User: The target here is a ribonuclease, an RNA-cutting enzyme, from the bacterium Flexivirga, and the sequence may be just one domain of it.
Target: MKTLLPRLGYTIAAASLVAGVGIAGAEAPARAAGTLPSCALSSLPPEATTTANLIKQGGPFPYPNNDGVVFQNREGILPQQAASYYHEYTVKTPNSTTRGARRIVTGGTPLTSPPNWYYTGDHYASFCKITGV
The binder is an antibody Fv, with a heavy chain (HC) and a light chain (LC).
Starting design: VH: QVQLQESGAELVRPGASVKLSCKASGYTITEYLTNWVKQRPGQGLEWIGNIYTPKGTINYNQKFKDKATLTVDKSSNTAYIQLSSPTSEDSAVYYCTRKNFYGMYWGQGTTLTVSA VL: DIQLTQSPALMSASPGEKVTMTCSASSSIRNIYWYQQKPRSSPKPWIYLNPNLASGVPARFSGSGSGTSYSLTISSMEAEDAATYYCQQFGEDSTTFGGGTKLELK

The predicted pose of the binder on its target:
Amino acid sequence: MKTLLPRLGYTIAAASLVAGVGIAGAEAPARAAGTLPSCALSSLPPEATTTANLIKQGGPFPYPNNDGVVFQNREGILPQQAASYYHEYTVKTPNSTTRGARRIVTGGTPLTSPPNWYYTGDHYASFCKITGV
Amino acid sequence: QVQLQESGAELVRPGASVKLSCKASGYTITEYLTNWVKQRPGQGLEWIGNIYTPKGTINYNQKFKDKATLTVDKSSNTAYIQLSSPTSEDSAVYYCTRKNFYGMYWGQGTTLTVSA
Amino acid sequence: DIQLTQSPALMSASPGEKVTMTCSASSSIRNIYWYQQKPRSSPKPWIYLNPNLASGVPARFSGSGSGTSYSLTISSMEAEDAATYYCQQFGEDSTTFGGGTKLELK
Repeated sequence: MKTLLPRLGYTIAAASLVAGVGIAGAEAPARAAGTLPSCALSSLPPEATTTANLIKQGGPFPYPNNDGVVFQNREGILPQQAASYYHEYTVKTPNSTTRGARRIVTGGTPLTSPPNWYYTGDHYASFCKITGV
Repeated sequence: QVQLQESGAELVRPGASVKLSCKASGYTITEYLTNWVKQRPGQGLEWIGNIYTPKGTINYNQKFKDKATLTVDKSSNTAYIQLSSPTSEDSAVYYCTRKNFYGMYWGQGTTLTVSA
Repeated sequence: DIQLTQSPALMSASPGEKVTMTCSASSSIRNIYWYQQKPRSSPKPWIYLNPNLASGVPARFSGSGSGTSYSLTISSMEAEDAATYYCQQFGEDSTTFGGGTKLELK
């Protein structure tokens, strides 16, 4: 399954409308509220709770070379943050031989009690901010 | 608490197969990844391979594919590395490790000496 | 397979000096770990998931870098910092270590 990729390197024209300045390069619109939908941990697949508990314990993780790696947020769906702010962890898909598309992404430190928790069920194409962790 | 207890120092003759052990406590070794690392005197760390029982996979550094055999015994909660046809180049400290949140958690190492 | 190249292989520093050592990757990587090893001892976690300091590591240590270029810095050398430092990353089914940087007290 292909996640929607951003545009083919098209430069989005950006405009400063206050002075009428036209800019050949594109400026992404400011992320207004920057608000993601919320999702209660209890409403997510039960494997999300399992992963959350492993994160709080500091592992060990069942996908040991994948779980905990930096999530780069290249598409900017999550709020912009410093390098290495986000870390991703697999949420198991039952009866799958692959890691599937489900992840928890944490933001901030300490890594075992991060201030921000996010869930994706579609391999980083969309997120919700987890509550009740 | 998590501990990795490796077997004691070994002195072997060239060609005499040797098997080093790594007993885990505080976790079930068949549920998590175990790595083996070699360090010759005065030299760096060299990854030998890993064994991951939940997926039934064993991966080797190509250099060690014909030298090392990795196994796990669930009943004793112990990982093993067997070295075939040892030579003086196999004289080293051998570490078992497992990955935790902070990287590799290391056993104390087993010194293997292969004498003529 | 990812190759990690540490530079320099050997260096020395006097107490109070700033120390910087590097770890270069053959392609972009997402996680670098650093270990400190003293003679006759197992390596110790030092920096995990760069740039996070392991427990008990003095604040004079820091990690930096991204992509293919990473550094470990000691802001002010202390005698106890003399050791060999290894960088390390986890591949999909493998593990790679750098060759190490031996840091000696001058």
Where does the antibody sit?

Advisor: Mostly on a target loop running from Gly58 to Val70, rich in proline, aromatic and asparagine residues. Nearby strand residues His87 and Tyr89 add to the site, with Ser84, Glu88 and Leu111 close by. HC Tyr32, Tyr52 and Lys99 cover the prolines, HC Phe101 reaches Phe61 and Leu111, and LC Phe90 lies against Asn65. Binder residues are numbered straight along each chain. Nothing here has been tested in an assay: the structures and every effect on binding are a model's predictions.

User: Take LC Arg30, in CDR-L1. What is the net effect on binding when the working design is altered to give the R30G variant?

Advisor: Arg30 rests on target Val69 and forms a salt bridge with Glu88. The prediction is a net loss in binding, so the working design stays as it is. The model gives no reliable placement for Gly30, so its contacts are unknown. A likely reason is that glycine has no side chain to replace arginine's charge or reach.

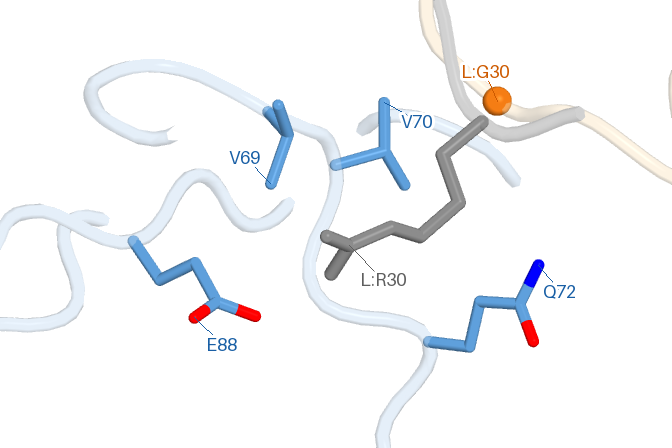
LC R30G, with the variant laid onto the earlier design's pose: old side chain gray, new residue orange, and target residues Val69, Val70, Gln72 and Glu88 blue. These views use one predicted model apiece and draw its polar contacts as dashes; a bond that most other predictions lack is treated as absent in the text.

User: HC Phe101 is in CDR-H3. What is the expected binding outcome of F101V?

Advisor: Phe101 touches Gly58, Phe61, Tyr89, Leu111 and Thr112 on the target, and its backbone hydrogen-bonds with that of Gly58. Probably diminished binding, by the model's reckoning, and the change is dropped. Val101 has no dependable modelled pose. Valine is greasy but much smaller, so it probably fills less of this hydrophobic patch.

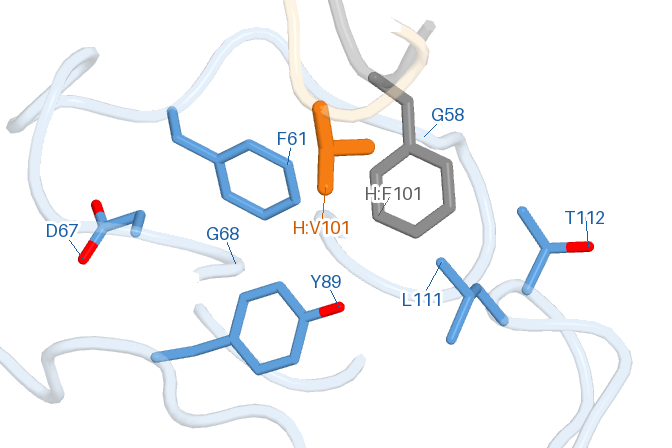
HC F101V beside target residues Gly58, Phe61, Asp67, Gly68, Tyr89, Leu111 and Thr112.

User: Now a pair: HC L33Q in CDR-H1 with LC P51D in CDR-L2. How would you characterise the impact of L33Q/P51D on the bound state?

Advisor: Leu33 sits against target Pro64, while Pro51 only grazes Ser84. The bound state is predicted to be stabilised, and this candidate becomes the working design. Gln33 makes light contact with Pro64 and Asn65, and Asp51 still just brushes Ser84. Elsewhere, LC Asn50 gains a hydrogen bond to Ser84 and LC Leu49 reaches Gly68. A polar Gln33 plausibly suits the neighbourhood of Asn65, but the changes came together, so neither can claim the gain.

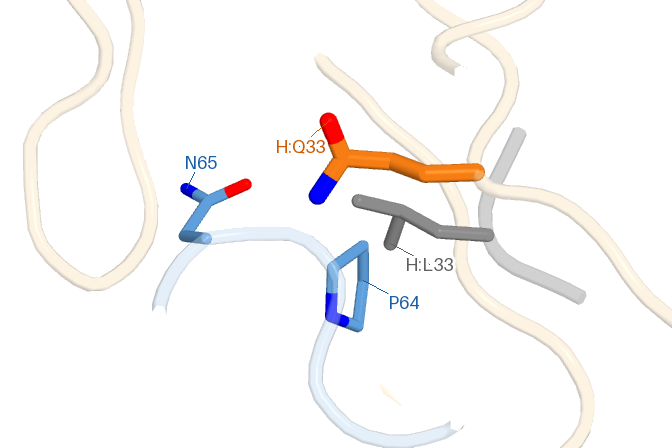
HC L33Q beside target residues Pro64 and Asn65.

User: Another pair, both in the light chain: D51S in CDR-L2 and F90M in CDR-L3. What is the net effect on binding when the working design is altered to give the D51S/F90M variant?

Advisor: Asp51 has its slight contact with Ser84, and Phe90 lies against Asn65. A large net loss in binding is predicted, and neither change is kept. No trustworthy pose shows where Ser51 or Met90 would go. Losing the flat aromatic ring over Asn65 may contribute, but the pair can't be separated.

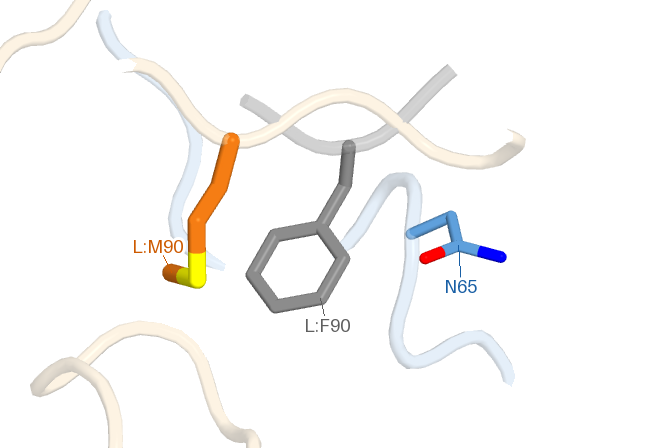
LC F90M beside target residue Asn65.

User: Back to LC Arg30. What is the expected binding outcome of R30K, which keeps the positive charge?

Advisor: Arg30 still has Val69 beneath it and its salt bridge to Glu88. Probably diminished binding, the model suggests, so arginine remains. The pose for Lys30 is too uncertain to read contacts from. Since lysine is also positive, charge alone seems not to be enough; arginine's larger head group, with more hydrogen-bonding capacity, may matter.

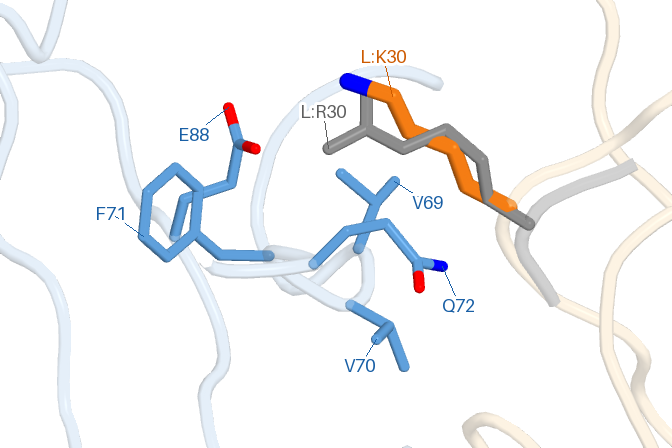
LC R30K beside target residues Val69, Val70, Phe71, Gln72 and Glu88.

User: Next, two heavy-chain changes: Y32I in CDR-H1 and K99Y in CDR-H3. How would you characterise the impact of Y32I/K99Y on the bound state?

Advisor: Tyr32 covers target Pro60. Lys99 lies along Pro64 and Asn65, and its side chain hydrogen-bonds to the backbone of Pro64. The bound state is strongly destabilised in the prediction, and the working design is unchanged. Neither new residue is placed with confidence. The pair removes an aromatic ring from a proline and a flexible charged chain from the loop, either of which could hurt; the shares are unknown.

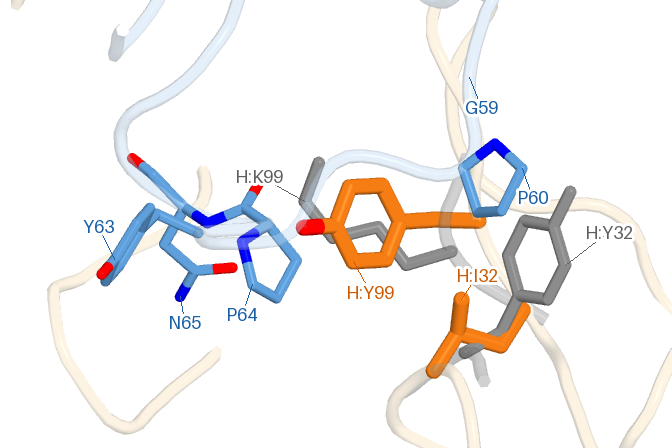
HC Y32I and K99Y, with the variant laid onto the earlier design's pose, beside target residues Gly59, Pro60, Tyr63, Pro64 and Asn65.

User: What about a different residue at HC Phe101? What is the net effect on binding when the working design is altered to give the F101L variant?

Advisor: Phe101 touches Gly58, Phe61, Tyr89, Leu111 and Thr112. A net gain in binding is predicted, and Leu101 is carried forward. It keeps contact with Phe61 and Leu111 only, while LC Leu49 loses Gly68 and LC Asn52 loses Leu111. Leucine is still sizeable and greasy, which fits its holding on to those two residues, but the shorter contact list doesn't explain why it beats phenylalanine.

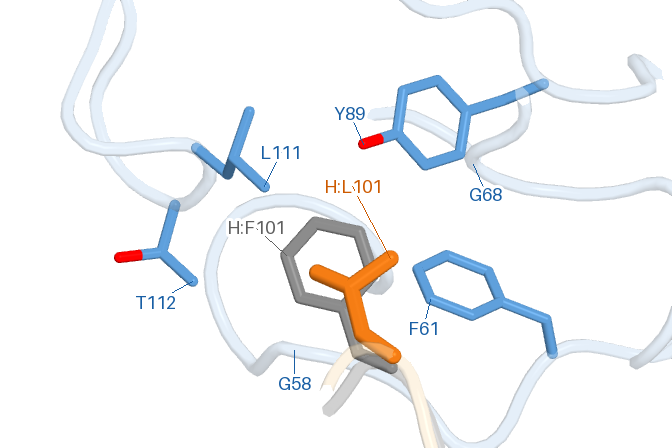
HC F101L beside target residues Gly58, Phe61, Gly68, Tyr89, Leu111 and Thr112.

User: LC Arg30 could also have its charge reversed. What is the expected binding outcome of R30E?

Advisor: In the current model, Arg30 contacts Val70 and Gln72, hydrogen-bonds to the backbone of Val70 and pairs with Glu88. Probably much diminished binding, on the prediction, and the change is set aside. Glu30 has no pose worth interpreting. A negative side chain would be expected to repel Glu88 where arginine attracts it.

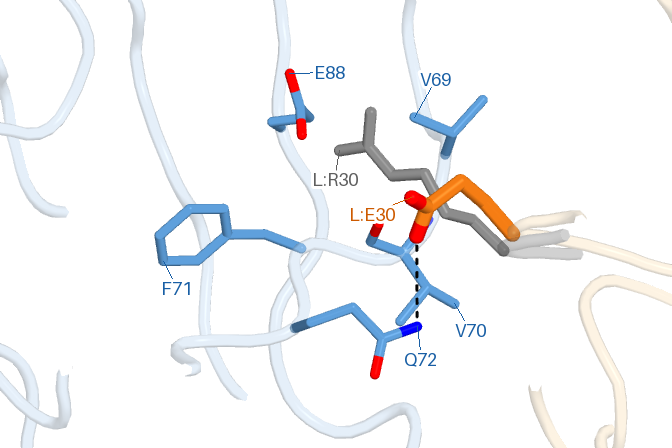
LC R30E beside target residues Val69, Val70, Phe71, Gln72 and Glu88.

User: Its neighbour is LC Asn31, also in CDR-L1. How would you characterise the impact of N31S on the bound state?

Advisor: Asn31 rests on target Val69 and Val70, and its side chain hydrogen-bonds to the backbone of Val70. The bound state is stabilised, according to the model, and Ser31 joins the working design. Serine keeps the hydrogen bond but not the packing. It may be that a smaller polar group is enough here, though the contacts don't show why it is better.

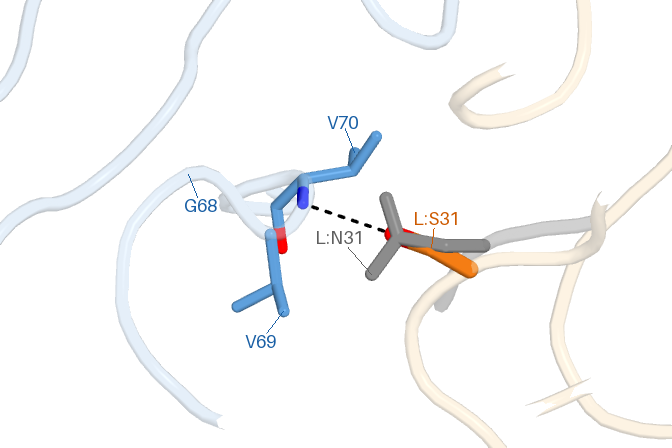
LC N31S beside target residues Gly68, Val69 and Val70.

User: Suppose HC position 33 returns to leucine by itself. What is the net effect on binding when the working design is altered to give the Q33L variant?

Advisor: Gln33 now lies on target Pro64 and hydrogen-bonds to Asn65. The model predicts a net loss in binding, so glutamine stays. Leu33 still covers Pro64 but has no bond to Asn65; HC Glu31 also loses Pro60, and HC Lys99 loses its packing on Asn65. Leucine cannot hydrogen-bond through its side chain, a likely part of the cost. This supports Gln33 in its own right, while the value of LC Asp51 remains open.

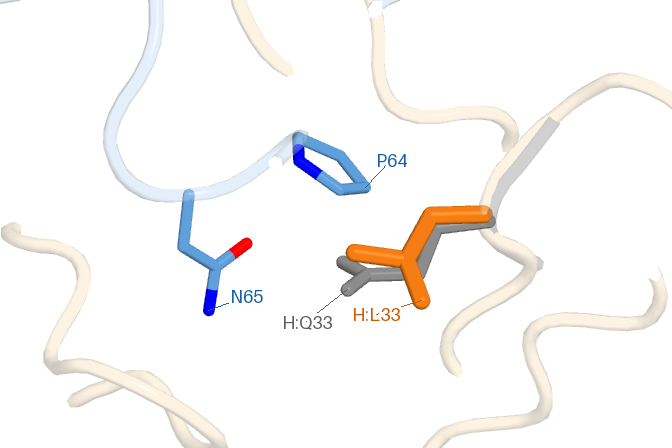
HC Q33L beside target residues Pro64 and Asn65.

User: HC Lys55 is in CDR-H2. What is the expected binding outcome of K55N?

Advisor: Lys55 packs against target Tyr63. Probably unchanged binding, as modelled, and the working design keeps its lysine. Asn55 makes no lasting contact with the target. The lysine contact therefore seems to contribute little in this context.

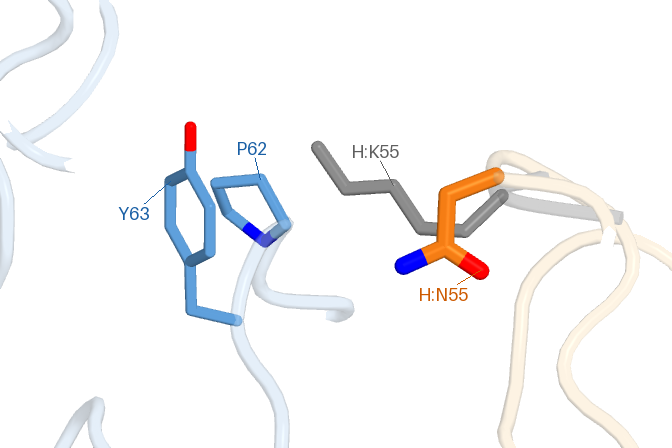
HC K55N beside target residues Pro62 and Tyr63.

User: And HC Glu31, in CDR-H1? How would you characterise the impact of E31F on the bound state?

Advisor: Glu31 sits against target Pro60. The bound state is predicted to be destabilised, and glutamate is retained. Phe31 touches the same proline, so the contacts don't account for the loss. Adding a ring beside a proline is evidently no guarantee of a better prediction.

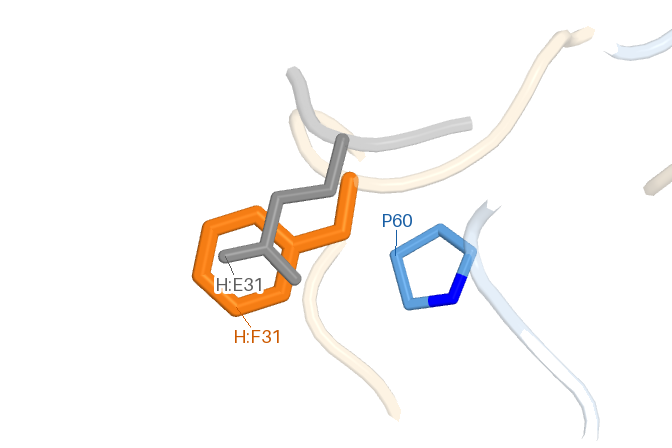
HC E31F beside target residue Pro60.

User: LC Ser94 is in CDR-L3. What is the net effect on binding when the working design is altered to give the S94T variant?

Advisor: Ser94 bonds to target Asn65 through its own backbone. No net effect is predicted, and serine is left in place. Thr94 makes the same backbone hydrogen bond, which probably explains the tie: the side chain isn't what makes the contact.

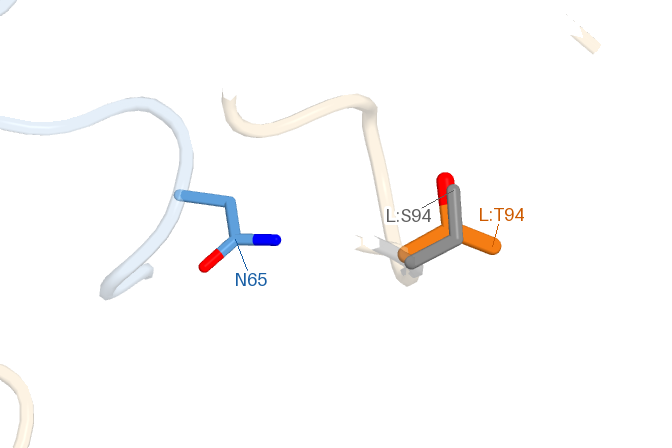
LC S94T beside target residue Asn65.

User: HC Tyr102 is near the end of CDR-H3. What is the expected binding outcome of Y102V?

Advisor: Tyr102 has only a marginal contact with target Thr112. Probably improved binding, the model indicates, so Val102 enters the working design. Val102 has no steady target contact of its own. HC Lys55 gains a hydrogen bond to Tyr63, while HC Lys99 loses its packing on Asn65. Little was at stake in the tyrosine's contact, but the cause of the gain is unclear.

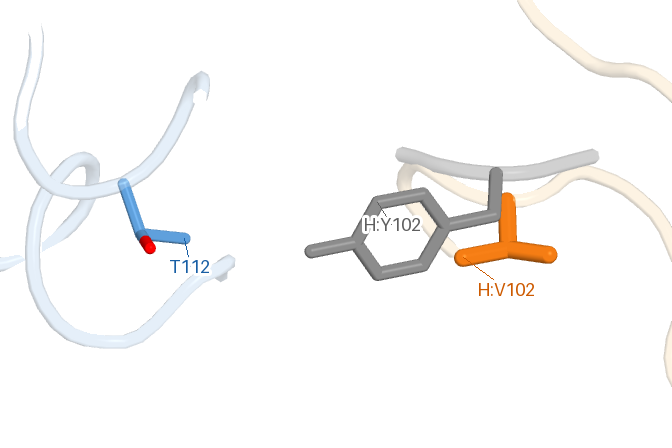
HC Y102V beside target residue Thr112.

User: With those changes in place, consider lysine at LC position 30 once more. How would you characterise the impact of R30K on the bound state?

Advisor: Arg30 now rests on target Val69 and hydrogen-bonds to the backbone of Asn65. The bound state is destabilised, by prediction, and arginine stays. This time Lys30 is placed clearly: it packs on Val69 and forms a salt bridge with Glu88. LC Ser94 gains a backbone bond to Asn65, but HC Lys55 loses its bond to Tyr63. The salt bridge evidently doesn't make up for what is lost, perhaps including arginine's bond to the Asn65 backbone.

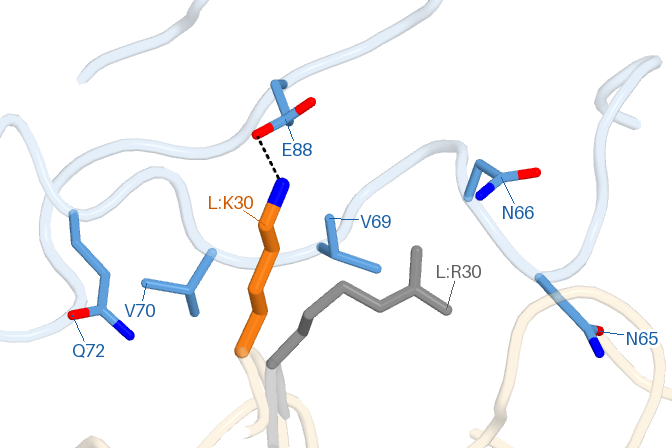
LC R30K beside target residues Asn65, Asn66, Val69, Val70, Gln72 and Glu88.

User: Which design comes out best, then?

Advisor: The working design as it now stands, with HC L33Q/F101L/Y102V and LC N31S/P51D. It is predicted to bind far better than the starting design, and its modelled interface is confident.
Final design: VH: QVQLQESGAELVRPGASVKLSCKASGYTITEYQTNWVKQRPGQGLEWIGNIYTPKGTINYNQKFKDKATLTVDKSSNTAYIQLSSPTSEDSAVYYCTRKNLVGMYWGQGTTLTVSA VL: DIQLTQSPALMSASPGEKVTMTCSASSSIRSIYWYQQKPRSSPKPWIYLNDNLASGVPARFSGSGSGTSYSLTISSMEAEDAATYYCQQFGEDSTTFGGGTKLELK

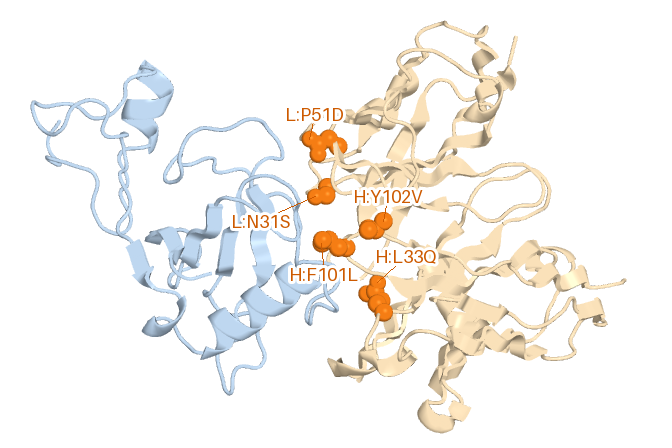
The whole final complex, with the target pale blue, the binder pale orange, and the side chains that differ from the start shown as orange spheres.

User: So what does this target want from a binder?

Advisor: The predictions favor a binder that grips the Gly58 to Val70 loop with a mix of greasy and polar side chains. At HC 101, facing Phe61 and Leu111, they favor leucine over phenylalanine, and valine also fell short of phenylalanine. At HC 33, glutamine suits the spot beside Pro64 and Asn65 better than leucine.

LC 30 calls for arginine: glycine, lysine and glutamate all lose, with glutamate costing most. Positive charge may help near Glu88, but it isn't sufficient. At LC 31, a small serine that bonds to the Val70 backbone is preferred to asparagine. HC 102 does better with valine than tyrosine, for reasons the contacts leave unclear.

HC Tyr32 and Lys99, over Pro60 and Pro64, are best left alone, as is LC Phe90 over Asn65. Those warnings are less certain, because each rests on a paired change. The worth of LC Asp51 is likewise unresolved. HC Glu31 is preferred to phenylalanine, while HC 55 and LC 94 each tolerate the one swap tried. Above all, avoid a negative charge at LC 30, and don't assume that more contacts mean a better prediction: leucine at HC 101 and serine at LC 31 both touch less of the target than the residues they replace.